Scientist: The target is a thiol-disulfide isomerase and thioredoxin from Aeropyrum camini, possibly just one domain of it, and the binder is a nanobody.

Target sequence: MDGRMTKIVTAKDVKDVLRELDSSKKVVIDFWSPYCKPCEIIDKILLQLIESGECKDMTIIKVNAVETPEAILTFSVLGLPTLILYEDGKEKARFYGAKDVEEIKEMLKC

Starting nanobody: EVQLQASGGGLVQAGGSLRLSCAASRSLFRSFLNGWYRQAPGKQRELVASITIGGRTNYPDSVKGRFAISRDNAENTVYLQMNSLKPEDTAVYYCNTLADGSRFFWGQGTQVTVSS

Modelled complex:
Amino acid sequence: MDGRMTKIVTAKDVKDVLRELDSSKKVVIDFWSPYCKPCEIIDKILLQLIESGECKDMTIIKVNAVETPEAILTFSVLGLPTLILYEDGKEKARFYGAKDVEEIKEMLKC
Amino acid sequence: EVQLQASGGGLVQAGGSLRLSCAASRSLFRSFLNGWYRQAPGKQRELVASITIGGRTNYPDSVKGRFAISRDNAENTVYLQMNSLKPEDTAVYYCNTLADGSRFFWGQGTQVTVSS
Repeated sequence: MDGRMTKIVTAKDVKDVLRELDSSKKVVIDFWSPYCKPCEIIDKILLQLIESGECKDMTIIKVNAVETPEAILTFSVLGLPTLILYEDGKEKARFYGAKDVEEIKEMLKC
Repeated sequence: EVQLQASGGGLVQAGGSLRLSCAASRSLFRSFLNGWYRQAPGKQRELVASITIGGRTNYPDSVKGRFAISRDNAENTVYLQMNSLKPEDTAVYYCNTLADGSRFFWGQGTQVTVSS
């Protein structure tokens, strides 16, 4: 598997997330919902970091919390937005709530 | 802050029915997703029913056709109708809600015991 590109995928259920954690070296799980205004800010920052080339070689998995309640349980998500960084199948960091671009870059090791 | 109160548990014979209630406090603003979960001794908590604010429901295969989730928006209460109960349904049942679009709140559990 070649992890040289950053890609964004949308999970349809919790199994999509688990498969990606098993197959990809660096994964960021982005828990959001359409009813979550701060989630829009986080998503814009993530897109900007990818487009600028500042954040490379990762997979961003978007998980709509309203559509995937099993994922909320599996990952112990307490609120939105929540970003969780996994490396080599292990959780390395997570944060909850509104964050600025520098906080996200630091968390993601960009 | 949201307080959730789950109730309606108890002892029932296999094949019987129970209806669980999850009442939300008057401070609950809007509930965009409501769920019922269960945890048997020594097992992980699992989803048994969910309902979105638009009314779409979801059930795992283990309870599909036997359990039905519903909500009463006027009373701020979510129900779980459990029919054709089996001993393997024995668990503590919990409810949760996604409030204000961004925070999940969990209720205290109610014990359901199904005797054979």

Where do they meet?

Colleague: The site spans the target's loop residues Ser33, Tyr35, Cys36, Ala65 to Glu67 and Val77 to Leu80, helical Pro69, Glu70, Ile72 and Leu73, and Tyr96 on a strand. Numbering runs sequentially along each chain, without an antibody scheme. All structures and binding effects discussed here are computed, and none is measured.

Scientist: What does Ile53→Val do in the nanobody's CDR2?

Colleague: It is predicted to be neutral. Both side chains rest against the target's Tyr35, so isoleucine's extra carbon seems to add little. The starting design remains the current lead.

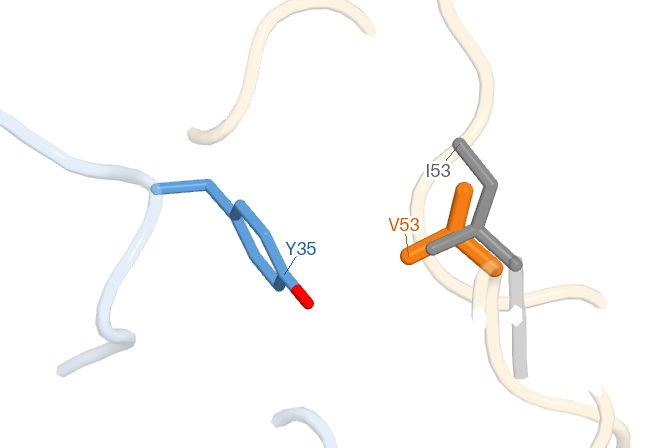
Ile53→Val beside the target's Tyr35, with the old side chain gray, the new one orange and target residues blue. Throughout, dashed lines are the polar contacts of just the one model drawn; the text follows the consensus of the predictions, so the two can differ.

Scientist: And Phe32→Trp in CDR1?

Colleague: The modelled interface deteriorates, so phenylalanine stays. Either ring contacts the target's Tyr35, and the larger one finds no new partner. The contacts alone don't explain the decline.

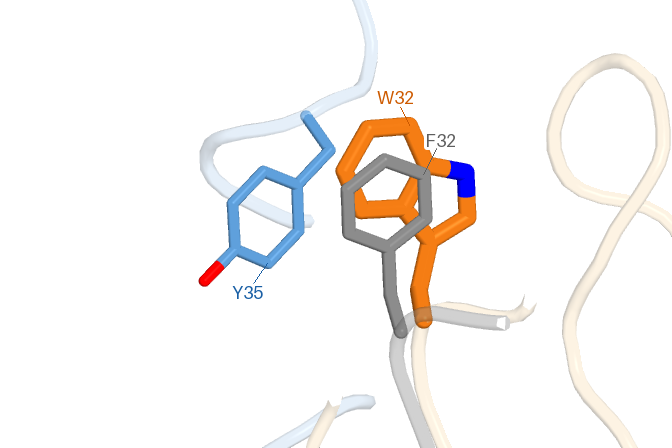
Phe32→Trp beside the target's Tyr35.

Scientist: What about Thr52→Asp + Gly101→Ser + Ser102→Met, across CDR2 and CDR3?

Colleague: The modelled interface improves, and this design becomes the current lead. Asp52 keeps threonine's contact with the target's Val66 and also meets its Tyr35, forming a hydrogen bond. Met102 retains serine's contact and backbone hydrogen bond with the target's Leu80, while its longer, nonpolar side chain reaches Tyr35 and Cys36. Position 101 stays peripheral, trading faint contacts around those residues for one with the target's Tyr96. The nanobody's Tyr37 also gains a hydrogen bond to the backbone of the target's Pro69. Fuller coverage of Tyr35 may help, but no single replacement can take the credit.

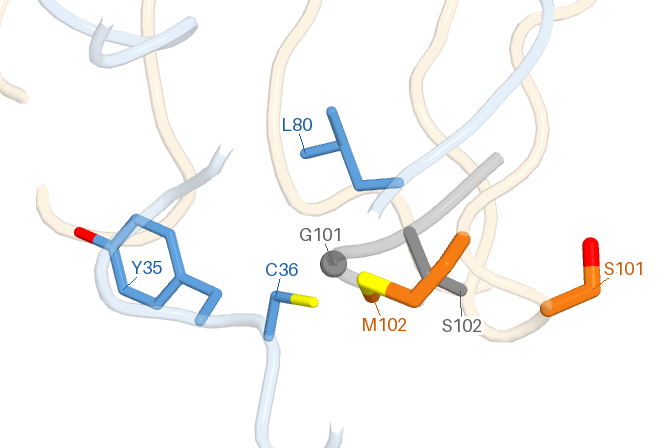
Ser102→Met and Gly101→Ser, with the target's Tyr35, Cys36 and Leu80.

Scientist: How does Met102→Leu compare?

Colleague: It is predicted to be deleterious, and methionine is kept. Leucine preserves the backbone hydrogen bond and the contacts with the target's Cys36 and Leu80, but exchanges Tyr35 for Pro38. Being hydrophobic is apparently not enough: methionine's flexible, unbranched chain may reach Tyr35 more easily.

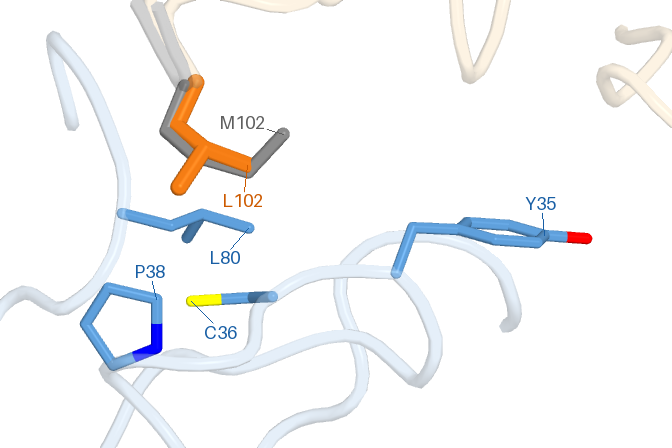
Met102→Leu among the target's Tyr35, Cys36, Pro38 and Leu80.

Scientist: What happens with Phe104→Tyr in CDR3?

Colleague: This replacement is predicted to be beneficial and joins the current lead. The ring still lies against the target's Ile72, Leu78, Gly79 and Leu80, with the same backbone hydrogen bond to Leu78, though contact with Val77 drops away. Elsewhere, the nanobody's Asn58 gains a hydrogen bond to the backbone of the target's Val66. The added hydroxyl has no evident partner, so the benefit may come from a subtle change in seating.

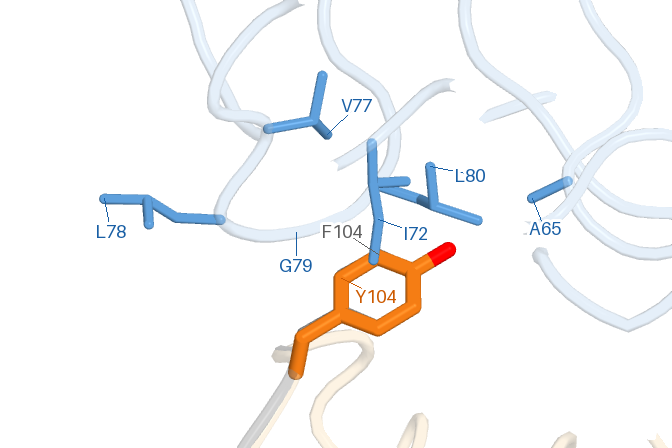
Phe104→Tyr with the target's Ala65, Ile72 and Val77 to Leu80.

Scientist: And Ser31→Phe + Phe32→Pro in CDR1?

Colleague: The modelled interface improves, making this the current lead. Position 31 has no stable target contact before or after, and Pro32 meets the target's Tyr35 as phenylalanine did. The hydrogen bonds from the nanobody's Asp52 and Asn58 actually disappear, as does the contact between its Tyr104 and the target's Leu80. Contacts therefore don't account for the gain. Proline might stiffen the loop in a useful shape, but its effect can't be separated from that of Phe31.

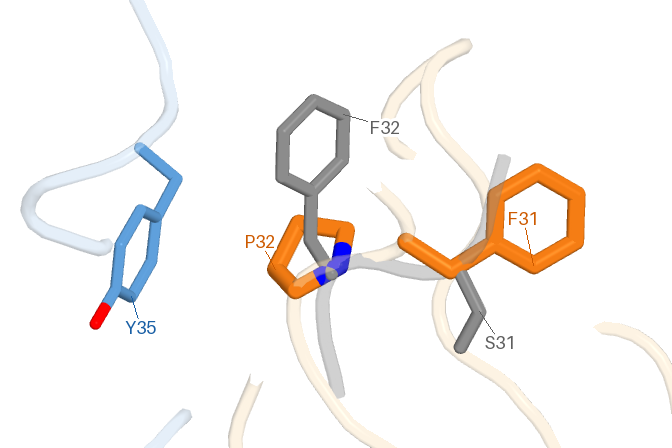
Phe32→Pro and Ser31→Phe, with the target's Tyr35.

Scientist: What comes of Met102→Gly + Tyr104→Phe?

Colleague: The modelled interface deteriorates sharply, and neither is adopted. Glycine keeps the backbone hydrogen bond to the target's Leu80 but has no side chain to cover Tyr35, Cys36 and Leu80. Phe104 keeps tyrosine's contacts and adds Leu80, while the nanobody's Asp52 loses the target's Val66. Removing methionine's packing is a plausible cause, although phenylalanine has already fared worse than tyrosine and may contribute.

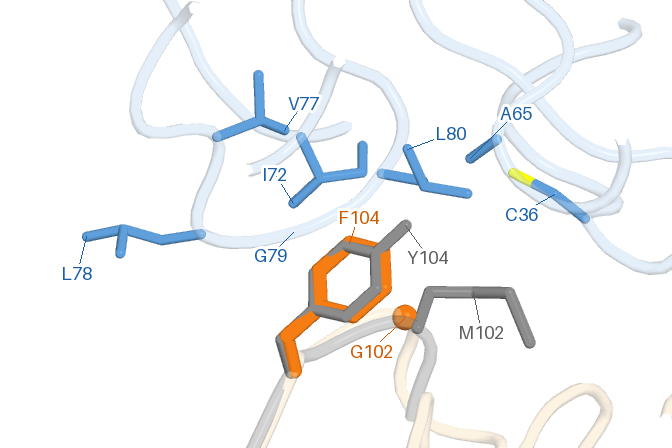
Tyr104→Phe and Met102→Gly, with the target's Cys36, Ala65, Ile72 and Val77 to Leu80.

Scientist: How about Ile53→Thr + Asn96→Gln + Tyr104→Ser in the nanobody?

Colleague: Together they are predicted to be strongly deleterious, and the nanobody can no longer be placed reliably. In the current lead, Ile53 contacts the target's Tyr35, Asn96 just grazes its Ile72, and Tyr104 covers Ile72 and Val77 to Gly79. Exchanging that ring for a small polar group probably costs considerable packing, though any of these replacements could share the blame.

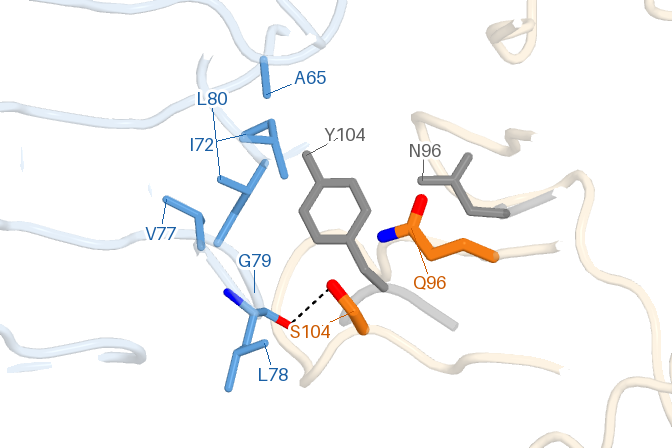
Tyr104→Ser and Asn96→Gln, with the target's Ala65, Ile72 and Val77 to Leu80.

Scientist: What does Leu98→Asn do in CDR3?

Colleague: The modelled interface deteriorates greatly, with no dependable binding orientation left. Leu98 normally sits against the target's Leu80. Asparagine is similar in size but polar, which suggests that this spot needs a nonpolar surface.

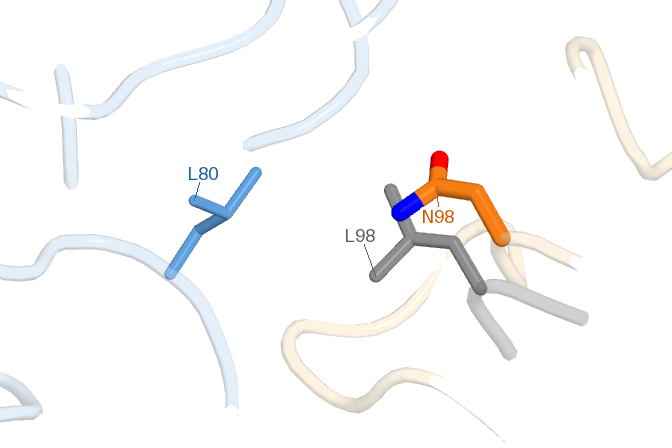
Leu98→Asn beside the target's Leu80.

Scientist: And Leu98→Asp?

Colleague: That too is predicted to be highly deleterious, and the nanobody's position is uncertain. A carboxylate is costly to remove from water, and the target's Leu80 side chain offers it no compensating charge or hydrogen bond.

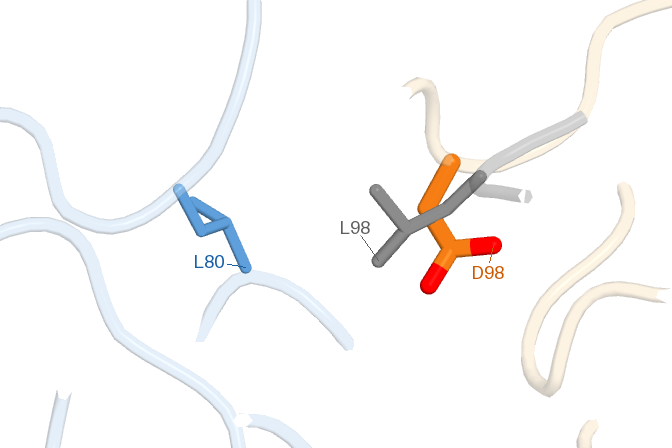
Leu98→Asp beside the target's Leu80, with the variant overlaid on the earlier design's pose.

Scientist: What about Leu98→Trp + Met102→Trp?

Colleague: The modelled interface deteriorates severely, and no trustworthy arrangement emerges. In the current lead both residues touch the target's Leu80, with Met102 extending to Tyr35 and Cys36. Bulky indole rings may crowd that shared space, but this design can't show which is less tolerated.

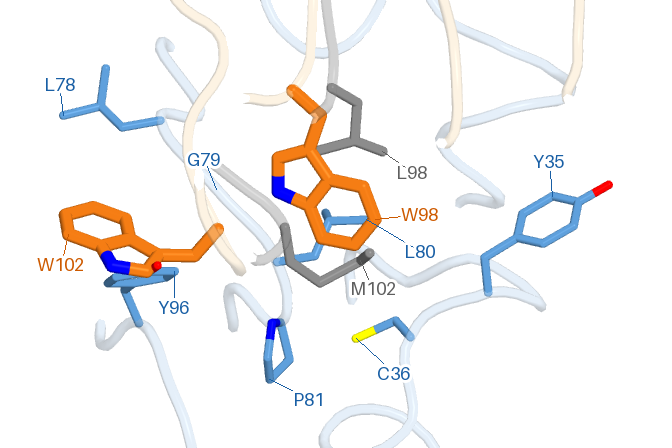
Met102→Trp and Leu98→Trp overlaid on the earlier design's pose, with the target's Tyr35, Cys36, Leu78 to Pro81 and Tyr96.

Scientist: How does the nanobody respond to Leu33→Thr + Ser101→His + Tyr104→Phe?

Colleague: The combination is predicted to be markedly deleterious, and the nanobody shifts on the target. Where Leu33 in CDR1 lay against the target's Val66, threonine only brushes Val66 and Tyr35. His101 turns a faint contact with the target's Tyr96 into a hydrogen bond involving backbone. Phe104 keeps its backbone bond but exchanges side-chain contact with the target's Val77 and Leu78 for Ala65 and Leu80.

In the framework, Tyr37 leaves the target's Leu73 to meet Pro69 and hydrogen-bond to the Val66 backbone, and Gln44 meets the target's Glu70. Meanwhile Asp52 loses the target's Val66, and Met102 loses its Tyr35. The new hydrogen bonds apparently fail to repay the disturbed packing.

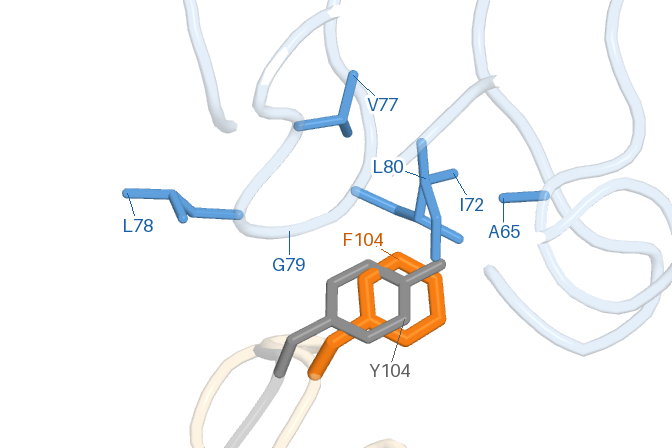
Tyr104→Phe with the target's Ala65, Ile72 and Val77 to Leu80.

Scientist: And Leu33→Met + Arg56→Asn?

Colleague: The modelled interface deteriorates substantially. Met33 keeps the contact with the target's Val66 and adds Pro69. In CDR2, however, Arg56 formed a salt bridge with the target's Glu67, and the shorter, uncharged asparagine finds no lasting partner. That loss is a likely cause, though methionine may also fit poorly.

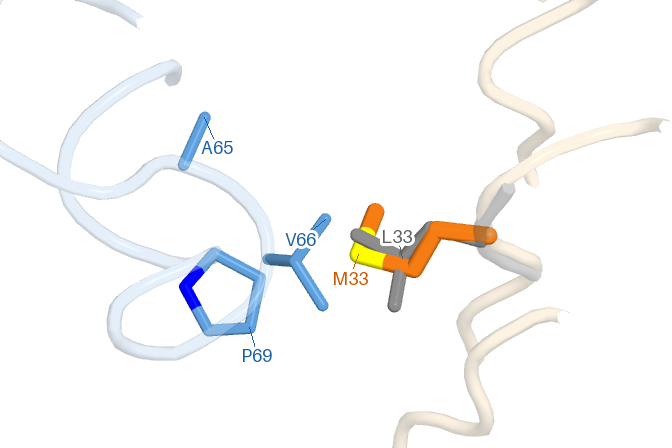
Leu33→Met with the target's Ala65, Val66 and Pro69.

Scientist: What does Leu98→Tyr give?

Colleague: It is predicted to be very deleterious, leaving the binding orientation unresolved. Tyrosine offers nonpolar surface, but as a long, flat ring with a polar tip. Taken with asparagine and aspartate, this suggests that the space beside the target's Leu80 selects for both leucine's shape and its hydrophobicity.

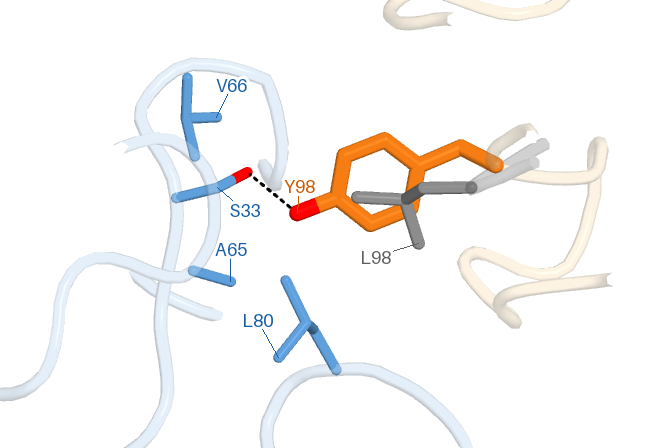
Leu98→Tyr with the target's Ser33, Ala65, Val66 and Leu80.

Scientist: And Tyr104→Asp?

Colleague: The modelled interface deteriorates drastically, and the nanobody has no convincing placement. The replacement removes the ring covering the target's Ile72 and Val77 to Gly79 and offers a charge to that largely nonpolar patch. Aspartate could in principle keep the backbone hydrogen bond to the target's Leu78, so the side chain appears to matter greatly.

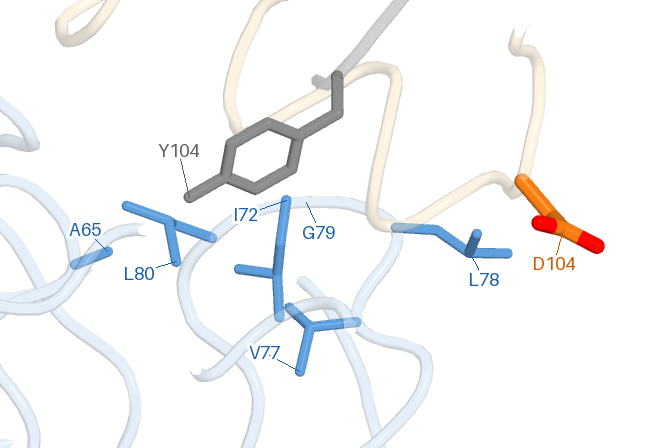
Tyr104→Asp overlaid on the earlier design's pose, with the target's Ala65, Ile72 and Val77 to Leu80.

Scientist: What about Leu33→Val + Met102→Tyr?

Colleague: The pair is predicted to be strongly deleterious. The shorter Val33 contacts the target's Tyr35 instead of Val66. Tyr102 keeps the backbone hydrogen bond and the target's Cys36, but gives up packing with Tyr35 and Leu80 for Pro38. That resembles the drift with leucine at 102, although either replacement could be responsible here.

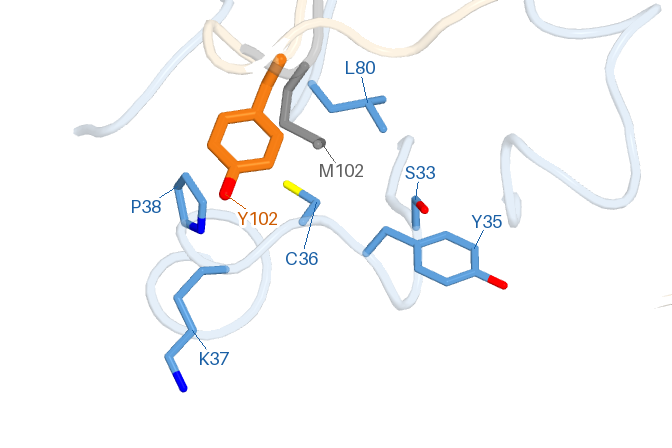
Met102→Tyr with the target's Ser33, Tyr35 to Pro38 and Leu80.

Scientist: What does Ser101→Asp do?

Colleague: It is predicted to be neutral, so serine stays. Both residues only skim the target's Tyr96. At this edge of the interface, the charge can probably remain in water.

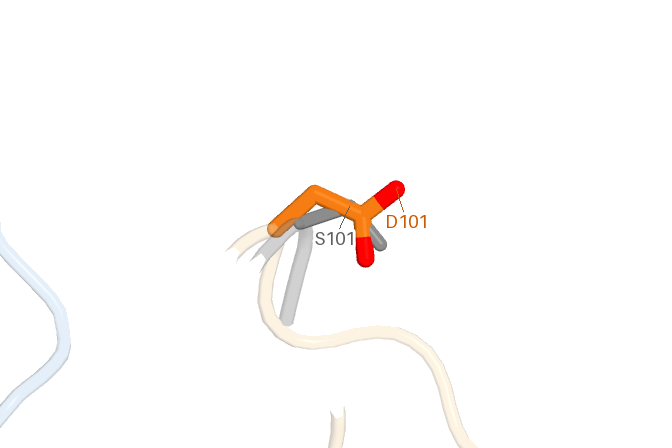
Ser101→Asp, with no target residue close enough to be drawn.

Scientist: Which design is best overall?

Colleague: The current lead, carrying Ser31→Phe + Phe32→Pro + Thr52→Asp + Gly101→Ser + Ser102→Met + Phe104→Tyr. Its modelled interface improves greatly on the starting one and is predicted with confidence.

Its sequence is: EVQLQASGGGLVQAGGSLRLSCAASRSLFRFPLNGWYRQAPGKQRELVASIDIGGRTNYPDSVKGRFAISRDNAENTVYLQMNSLKPEDTAVYYCNTLADSMRYFWGQGTQVTVSS

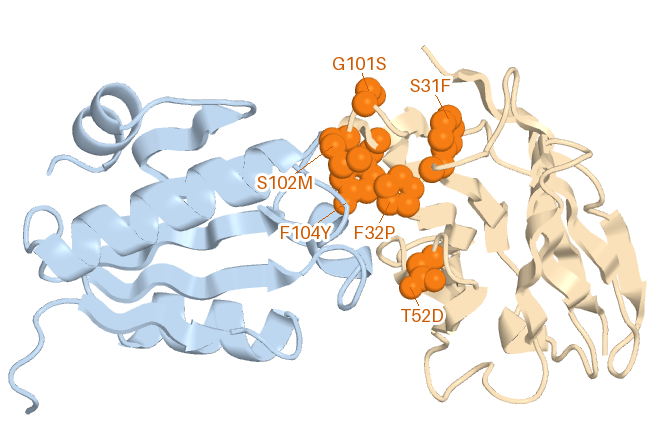
The whole final complex, with the target pale blue, the binder pale orange and side chains that differ from the start as orange spheres.

Scientist: So what does this target want from a binder?

Colleague: The predictions favor closely fitted, mostly nonpolar CDR3 side chains, supported by backbone hydrogen bonds to the target's Leu78 and Leu80. That means leucine at 98 against the target's Leu80, flexible methionine at 102 spanning its Tyr35, Cys36 and Leu80, and an aromatic ring at 104, preferably tyrosine, over its Ile72 and Val77 to Gly79.

Around that core, they favor keeping Leu33 and Asp52 by the target's Val66, Arg56 paired with its Glu67, and Pro32, alongside Phe31, by its Tyr35, though these preferences rest on combined replacements. The framework's Tyr37, Arg45, Leu47 and Trp106 cover the target's Pro69 and Leu73. Valine at 53 and aspartate at 101 appear tolerated.

The choices to avoid are polar or aromatic residues at 98, small polar or charged ones at 104, tryptophan at 32, and anything at 102 that gives up the target's Tyr35.